Designing an antibody Fv against Escherichia coli YjdM

The site on protein YjdM from Escherichia coli O6:H1 mixes acidic side chains with tyrosine rings and small nonpolar groups, spread over strands and loops. A binder must cover the nonpolar surface while leaving charges and backbone polar groups either wet or paired.

Target: MSLPHCPKCNSEYTYEDNGMYICPECAYEWNDAEPAQESDELIVKDANGNLLADGDSVTIIKDLKVKGSSSMLKIGTKVKNIRLVEGDHNIDCKIDGFGPMKLKSEFVKKN

Starting Fv: VH: QVQLQESGPGLVKPSETLSLTCTVSGFSISSYAVHWVRQAPGKGLEWLGVINPGGSTRYNTPFTSRLTISVDTSKNQFSLKLSSVTAADTAVYYCARIKNLALDHWGQGTLVTVSS VL: EIVLTQSPDFQSVTPKEKVTITCRASQSVNNYLHWYQQKPDQSPKLLIKHASTLASGIPSRFSGSGSGTDFTLTINSLEAEDAATYYCQQSYRFPFTFGQGTKLEIK

Backbone model:
Amino acid sequence: MSLPHCPKCNSEYTYEDNGMYICPECAYEWNDAEPAQESDELIVKDANGNLLADGDSVTIIKDLKVKGSSSMLKIGTKVKNIRLVEGDHNIDCKIDGFGPMKLKSEFVKKN
Amino acid sequence: QVQLQESGPGLVKPSETLSLTCTVSGFSISSYAVHWVRQAPGKGLEWLGVINPGGSTRYNTPFTSRLTISVDTSKNQFSLKLSSVTAADTAVYYCARIKNLALDHWGQGTLVTVSS
Amino acid sequence: EIVLTQSPDFQSVTPKEKVTITCRASQSVNNYLHWYQQKPDQSPKLLIKHASTLASGIPSRFSGSGSGTDFTLTINSLEAEDAATYYCQQSYRFPFTFGQGTKLEIK
């Protein structure tokens, strides 16, 4: 097993020095005693590698199935006022016609 | 589009503090670390240090006692201060953004001359 | 710290010829080695990232190769606008370091 990903920016390009892990991408340092991630310091990137933040607007880049709906969420749909959360579906939002839902950041691009 | 621009006084007296600002646009400074690099006239590139969005820094070893790099996220600005300057600190100073481990965008640079 | 040594320091080259510049690292940097071009009175410009990947907008006559400790920048069919100083740089570990530079002139 290689070194851990950076808990701040999720970069795989980390190294170990003198008991600390170091990320050359964002200069974050940590050790095994620290939490891997905290919710108020989440690093979430869109499909193009651009950073997302609470309140951002994004555009859906792929038709997505929606549980409980006969309609798909279509490519090009704009989503405003997102909120970042932990997990594999790391975007909380509300979309007209679908209501509250969660999205994966890999399926959006920042407006 | 991504832009970085250095600014500050072009002339600094010996023993004083060199102070520069890097103003950025086209990317969120909360997303990317910014590096400072300098180049003495006719010489190569010298890495000075880095600051991340949270304000953590790393400095190249010769500068640890004299260099301070800071960030003001509300102004989209990074700052560099180098104290106790001598003629050896005469250089063009660059700020640059890191992305995927490469310095993919650089400012135009600003020449600082240390002279009485 | 990781020392990067470029060769040659200087080269005068005829247009349309092939140019090879080398960079040797004092220890392995895997492929975290990048190349920059700096024309007179300009800031450095990223040419090659991760040893071999061409940066956006860079002409295909530029290429990079190598891994570990030995790296090469190649310019196929040199053009007059390629007169510049070229630097390698590693981002494997802090402090980041640059090679001393290779200056190319056109005959």

Nothing here is measured: the structures are computed, and each effect on binding is a judgment drawn from how a model rates the interface. Binder residues carry H: (heavy chain) or L: (light chain), and target residues have no prefix. Numbering is sequential along each chain. Each mutant is made from, and compared with, the best design so far.

1. Problem: H:S56 has no steady contact, while H:L101 in CDR-H3 lies against Y13, P24 and E25. What do H:S56D and H:L101A do? Solution: Predicted affinity is about unchanged, so the starting design stays. In a shifted pose, H:D56 forms a salt bridge with K8, and H:A101 keeps its backbone hydrogen bond to E25 but stops packing against it. Gains and losses may cancel.

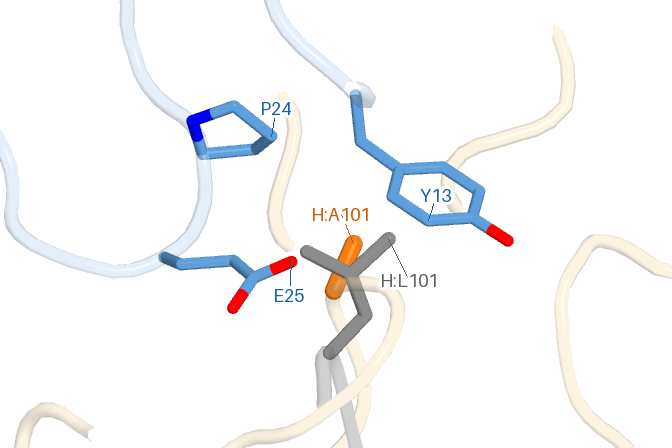
H:L101A with Y13, P24 and E25, showing the old side chain in gray, the new one in orange and target residues in blue. Throughout, dashed lines are the polar contacts of just the one model drawn; the text follows the consensus of the predictions, so the two can differ.

2. Problem: H:S31 touches target L51, H:R58 pairs with E29, and the H:N100 backbone bonds to E25. What follows from H:S31N, H:R58Y and H:N100E? Solution: Predicted affinity probably falls, and no reliable pose emerges. Removing a positive charge and adding a negative one may suit this acidic site poorly.

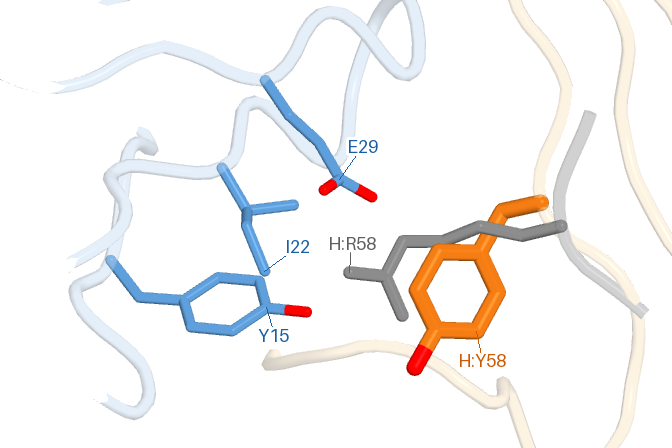
H:R58Y with Y15, I22 and E29.

3. Problem: H:A33 rests on C26, and L:R93 on Y15. How do H:A33N and L:R93I fare? Solution: The pair is predicted to destabilize the complex. The binder's placement is uncertain, though asparagine may be too large or polar beside C26.

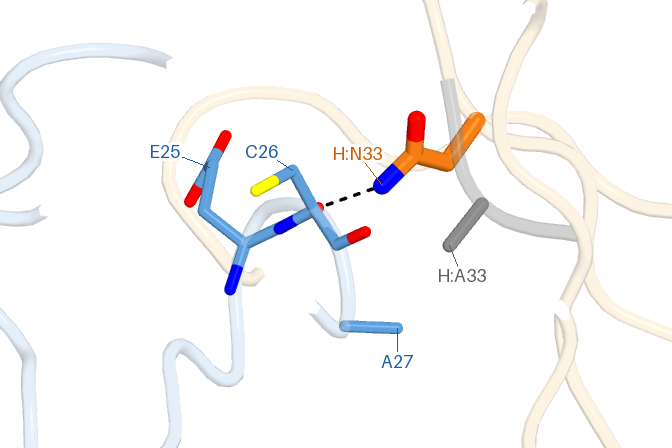
H:A33N with E25, C26 and A27.

4. Problem: H:N52 hydrogen-bonds to the C26 backbone, L:Y32 touches Y13, and L:R93 touches Y15. What about H:N52S, L:Y32L and L:R93I? Solution: Predicted affinity rises, and all three are carried forward. L:L32 and L:I93 keep their tyrosine partners, and L:H50 now meets Y13. H:S52 only grazes C26 and A27, while H:A33 and H:I98 lose their packing. Smaller side chains may let the Fv settle better around Y13, but no single substitution can take the credit.

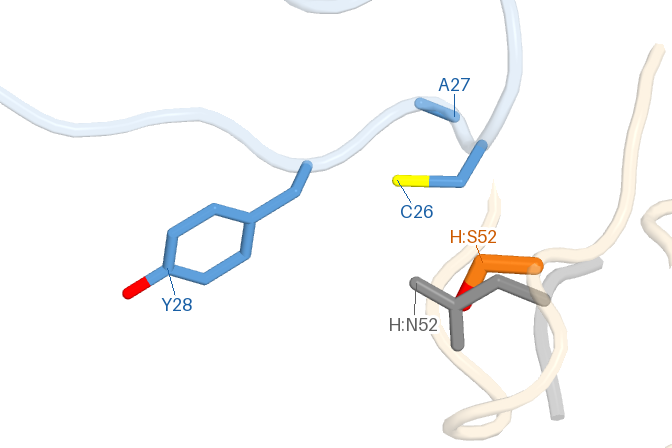
H:N52S with C26, A27 and Y28.

5. Problem: L:L32, L:I93 and L:F96 cover Y13, Y15 and P24, respectively. What do L:L32I, L:I93R and L:F96W bring? Solution: They are predicted to destabilize the complex, leaving no dependable pose. Tryptophan may crowd P24, or isoleucine's branch near the backbone may fit Y13 poorly.

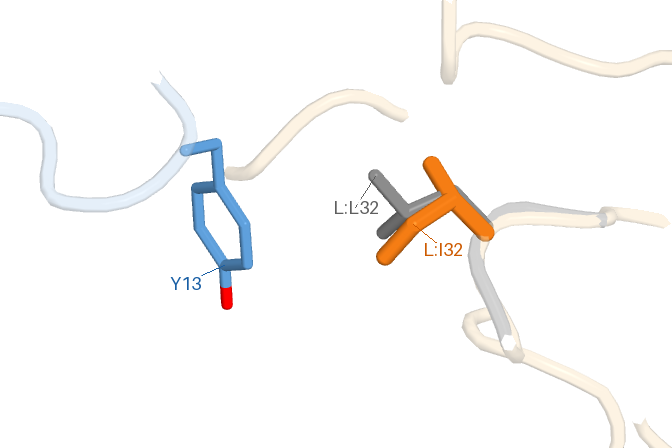
L:L32I with Y13.

6. Problem: H:S52 grazes C26 and A27, and H:K99 scarcely reaches E25. What happens with H:S52N and H:K99T? Solution: Predicted affinity falls sharply, and the new contacts cannot be assigned. Asparagine may undo the closer fit, and losing lysine may weaken attraction to the acidic surface.

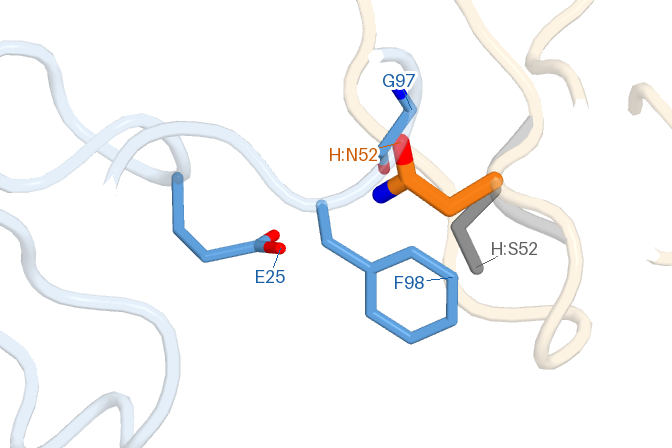
H:S52N with E25, G97 and F98.

7. Problem: H:L101 covers Y13, P24 and E25. L:F94 in CDR-L3 lies on I22, P24 and A27, with a backbone hydrogen bond to Y15. How do H:L101A and L:F94L fare? Solution: Strong destabilization is predicted, with no clear pose. Since H:L101A is tolerated in mutant 1, suspicion falls on the lost phenyl ring, although the backgrounds differ.

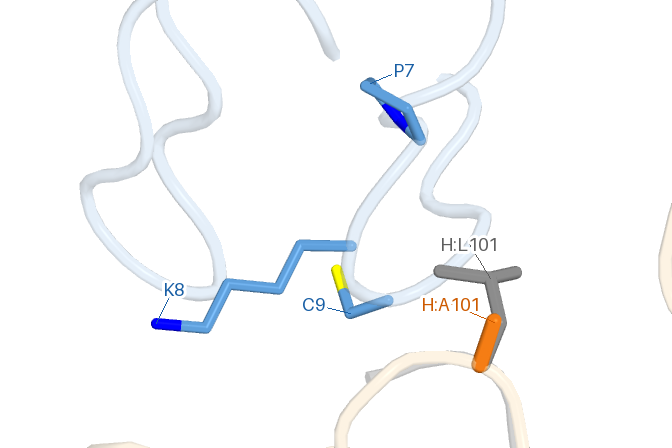
H:L101A with P7, K8 and C9.

8. Problem: H:R58 forms a salt bridge with E29, and L:I93 sits against Y15. What comes of H:R58Y and L:I93R? Solution: The pair is predicted to stabilize the complex, and both are kept. H:Y58 only brushes A27 and E29, while L:R93 maintains the packing against Y15. The pose shifts, bringing H:S52 against C26 and H:S56 against A27. This closer seating of CDR-H2 may outweigh the lost salt bridge.

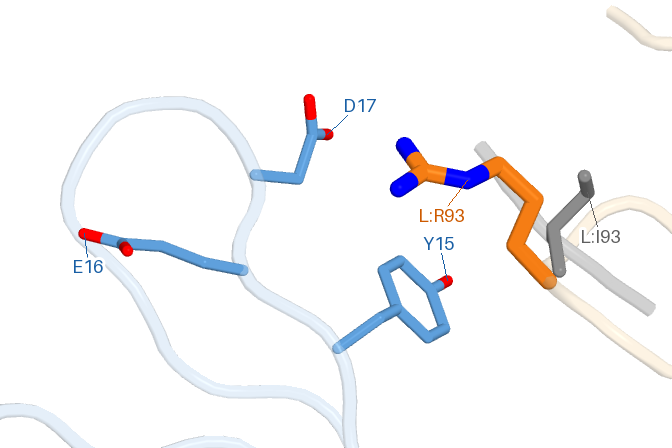
L:I93R with Y15, E16 and D17.

9. Problem: H:S52 now bonds to the C26 backbone, H:P53 has no steady partner, and L:F94 covers I22, P24 and A27. What do H:S52N, H:P53Y and L:F94L do? Solution: Predicted affinity falls steeply, and the pose is unresolved. H:S52N and L:F94L each appear in an earlier large loss, making them the likelier causes.

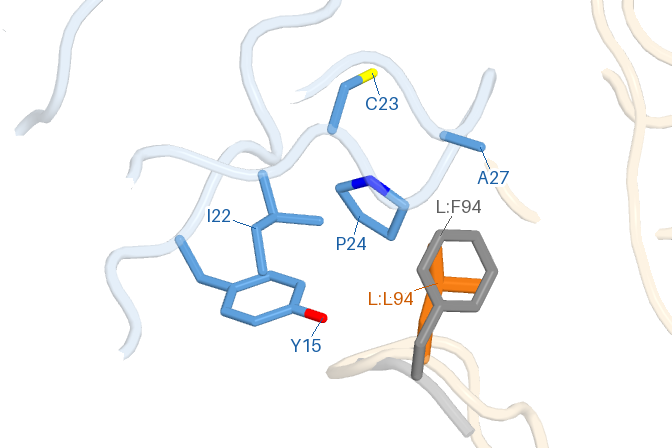
L:F94L with Y15, I22, P24 and A27.

10. Problem: L:H50 touches Y13, and L:R93 touches Y15. What is the effect of L:H50M and L:R93L? Solution: Predicted affinity falls. Both new side chains keep those partners, and a shifted pose lets H:S31 reach target L51 and K110. These contacts do not explain the loss.

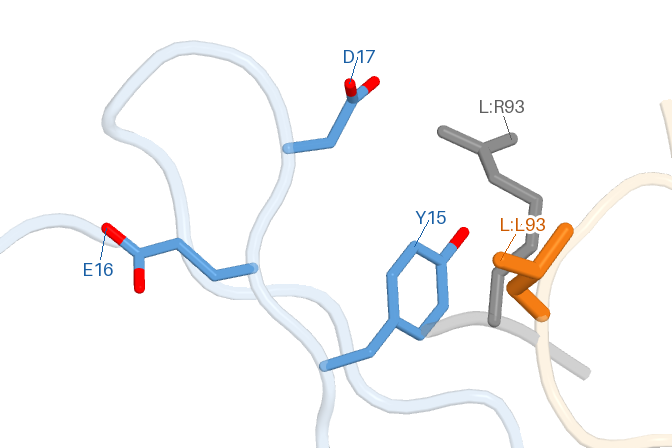
L:R93L with Y15, E16 and D17.

11. Problem: H:P53 lacks a lasting contact, H:S56 meets A27, and L:F94 spans I22, P24 and A27. What follows from H:P53L, H:S56T and L:F94L? Solution: The set is predicted to destabilize the complex greatly. No trustworthy pose results. Leucine may be unable to replace the broad, flat ring, though the CDR-H2 changes could contribute.

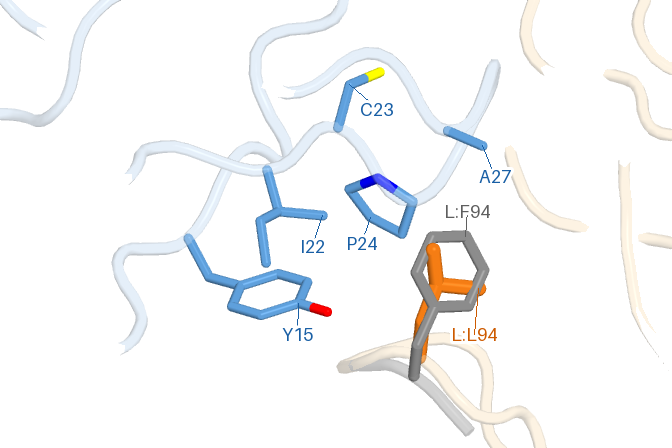
L:F94L with Y15, I22, P24 and A27.

12. Problem: H:P53 has no steady partner, H:L101 covers Y13, P24 and E25, and L:H50 touches Y13. How do H:P53Y, H:L101I and L:H50Y fare? Solution: Predicted affinity rises, and this mutant becomes the best design so far. The pose shifts, H:I101 keeps leucine's packing and backbone bond to E25, and neither new tyrosine makes steady contact. Isoleucine may stiffen the loop, but the contacts offer no clear explanation.

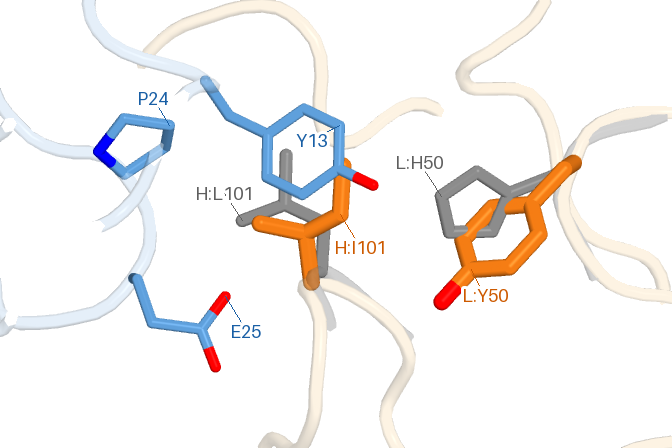
H:L101I and L:H50Y with Y13, P24 and E25.

13. Problem: H:S52 holds C26, H:S56 touches A27, and the H:N100 backbone bonds to E25. What about H:S52Y, H:S56V and H:N100R? Solution: A large fall in affinity is predicted, and the binder cannot be placed reliably. Bulkier replacements for the serines may push CDR-H2 away from C26 and A27.

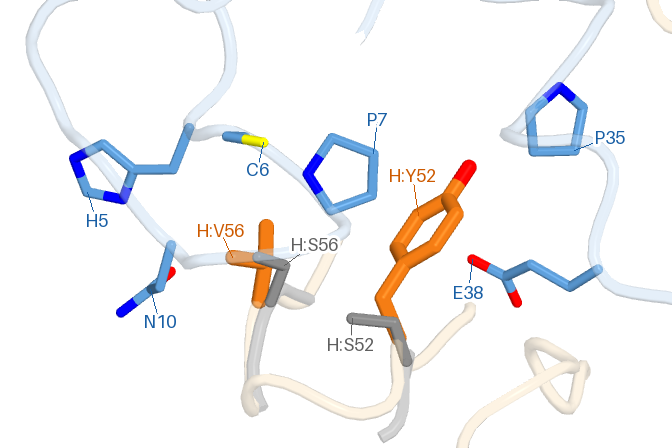
H:S56V and H:S52Y with target H5, C6, P7, N10, P35 and E38.

14. Problem: H:S56 meets A27, H:I101 covers Y13, P24 and E25, and L:F94 covers I22, P24 and A27. What do H:S56T, H:I101A and L:F94L bring? Solution: They are predicted to destabilize the complex severely, with no settled pose. Trimming both large side chains plausibly strips much of the nonpolar cover from P24.

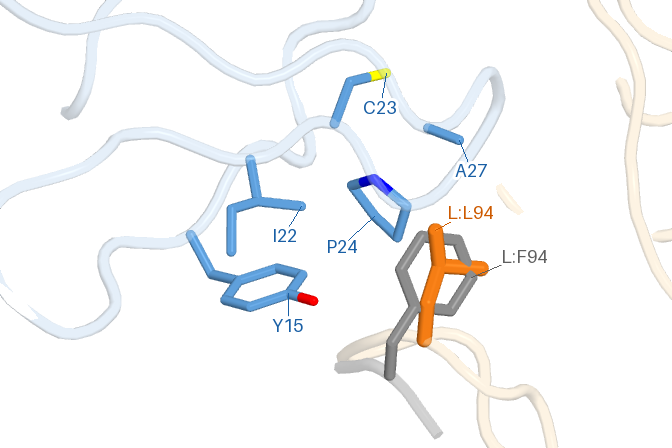
L:F94L with Y15, I22, P24 and A27.

15. Problem: H:S52 bonds to and lies against C26, H:S56 rests on A27, and H:K99 grazes E25. What happens with H:S52N, H:S56T and H:K99T? Solution: Predicted affinity falls. H:N52 keeps the hydrogen bond but loses the packing, while H:T56 only skims A27 and H:T99 only skims E25. CDR-H1 picks up target K45 and L51 as the pose moves, which suggests that the larger CDR-H2 residues tilt the binder.

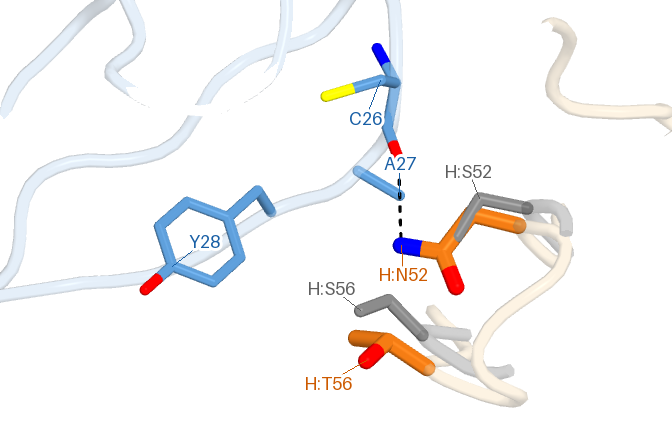
H:S52N and H:S56T with C26, A27 and Y28.

16. Problem: H:A33 brushes E25 and C26, and H:S52 holds C26. What comes of H:A33G and H:S52N? Solution: Predicted affinity falls a long way. H:N52 retains serine's contacts and H:G33 brushes only E25, while the shifted CDR-H2 reaches K80 and N81. The local changes seem too small to explain this, so the altered pose may be responsible.

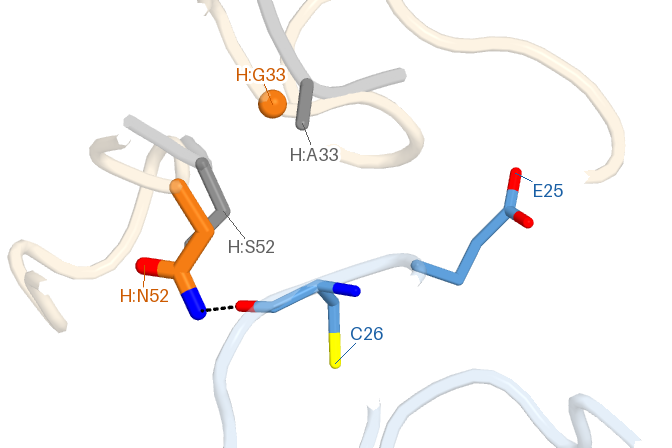
H:S52N and H:A33G with E25 and C26.

17. Problem: H:S52 engages C26, and H:I101 engages Y13, P24 and E25. How do H:S52N and H:I101A fare? Solution: The complex is predicted to be far less stable, and its geometry is uncertain. Alanine coexists with H:N52 at no net cost in mutant 1, so the loss may reflect this differently seated interface or the absence of H:D56.

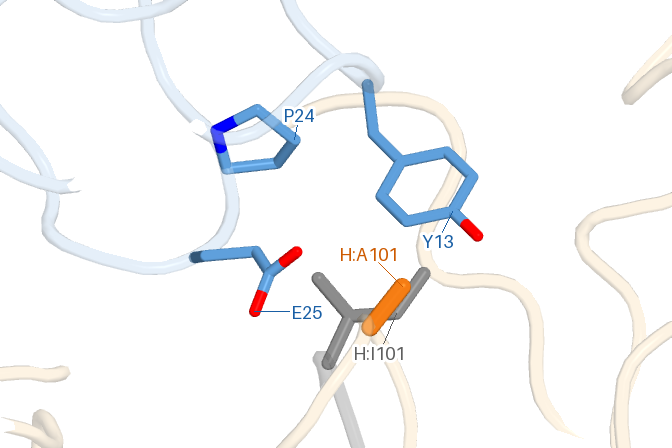
H:I101A with Y13, P24 and E25.

18. Problem: H:A33 grazes E25 and C26, H:S52 holds C26, and H:G54 has no regular contact. What do H:A33T, H:S52Y and H:G54I do? Solution: Predicted affinity falls sharply, without a credible pose. Every substitution adds bulk, which the space around C26 may not accommodate.

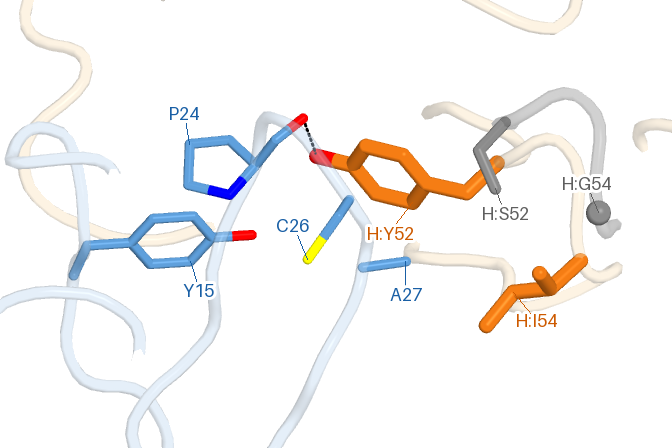
H:S52Y and H:G54I with Y15, P24, C26 and A27.

19. Problem: H:S56 touches A27, H:Y58 skims A27 and E29, and L:F94 covers I22, P24 and A27. What follows from H:S56E, H:Y58Q and L:F94I? Solution: These are predicted to destabilize the complex strongly, leaving the pose in doubt. Isoleucine may replace the ring no better than leucine does, and the acidic site may repel glutamate.

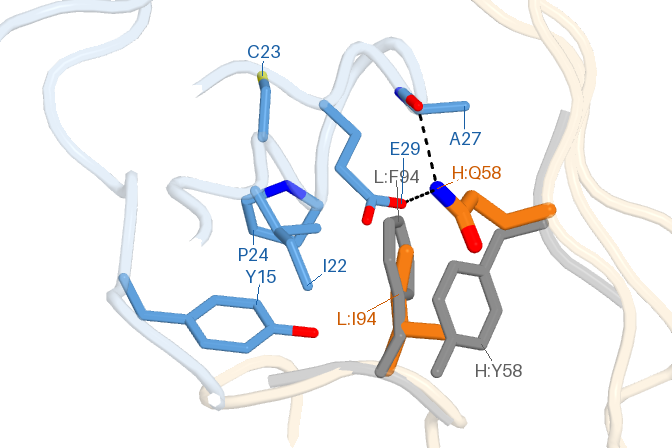
L:F94I and H:Y58Q with Y15, I22, P24, A27 and E29.

The best design overall is mutant 12, which differs from the start by H:N52S, H:P53Y, H:R58Y, H:L101I, L:Y32L and L:H50Y. Its predicted binding is far better than that of the starting Fv, and its interface is modelled with moderate confidence.

Final Fv: VH: QVQLQESGPGLVKPSETLSLTCTVSGFSISSYAVHWVRQAPGKGLEWLGVISYGGSTYYNTPFTSRLTISVDTSKNQFSLKLSSVTAADTAVYYCARIKNIALDHWGQGTLVTVSS VL: EIVLTQSPDFQSVTPKEKVTITCRASQSVNNLLHWYQQKPDQSPKLLIKYASTLASGIPSRFSGSGSGTDFTLTINSLEAEDAATYYCQQSYRFPFTFGQGTKLEIK

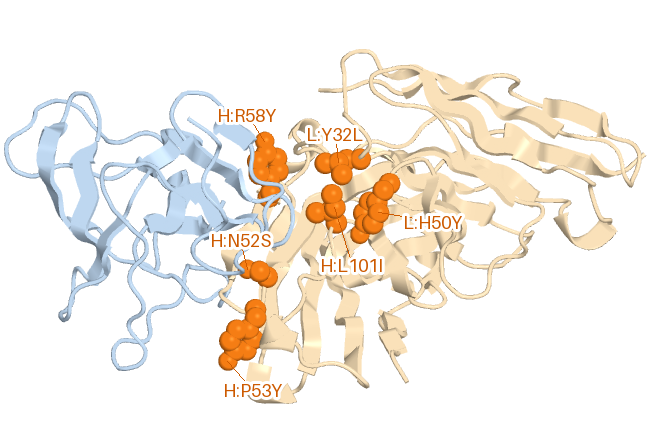
The final complex, with the target in pale blue, the binder in pale orange and side chains that differ from the start as orange spheres.

For this target, the predictions favor nonpolar cover around P24: phenylalanine at L:94, which also reaches I22 and A27, phenylalanine at L:96, and a branched aliphatic residue such as isoleucine at H:101. Beside this core, L:L32 covers Y13, and L:R93 lies along Y15 while forming a salt bridge with D17. Backbone hydrogen bonds run from H:N100 and H:I101 to E25 and from L:F94 to Y15. At C26 and A27, the predictions favor small serines at H:52 and H:56, whereas the salt bridge to E29 appears dispensable.

The predictions argue against leucine or isoleucine at L:94, larger residues at H:52 or H:56 once CDR-H2 is seated, and alanine at H:101 combined with changes at H:52 or L:94. Because every mutant combines substitutions, these preferences are inferred from recurring patterns.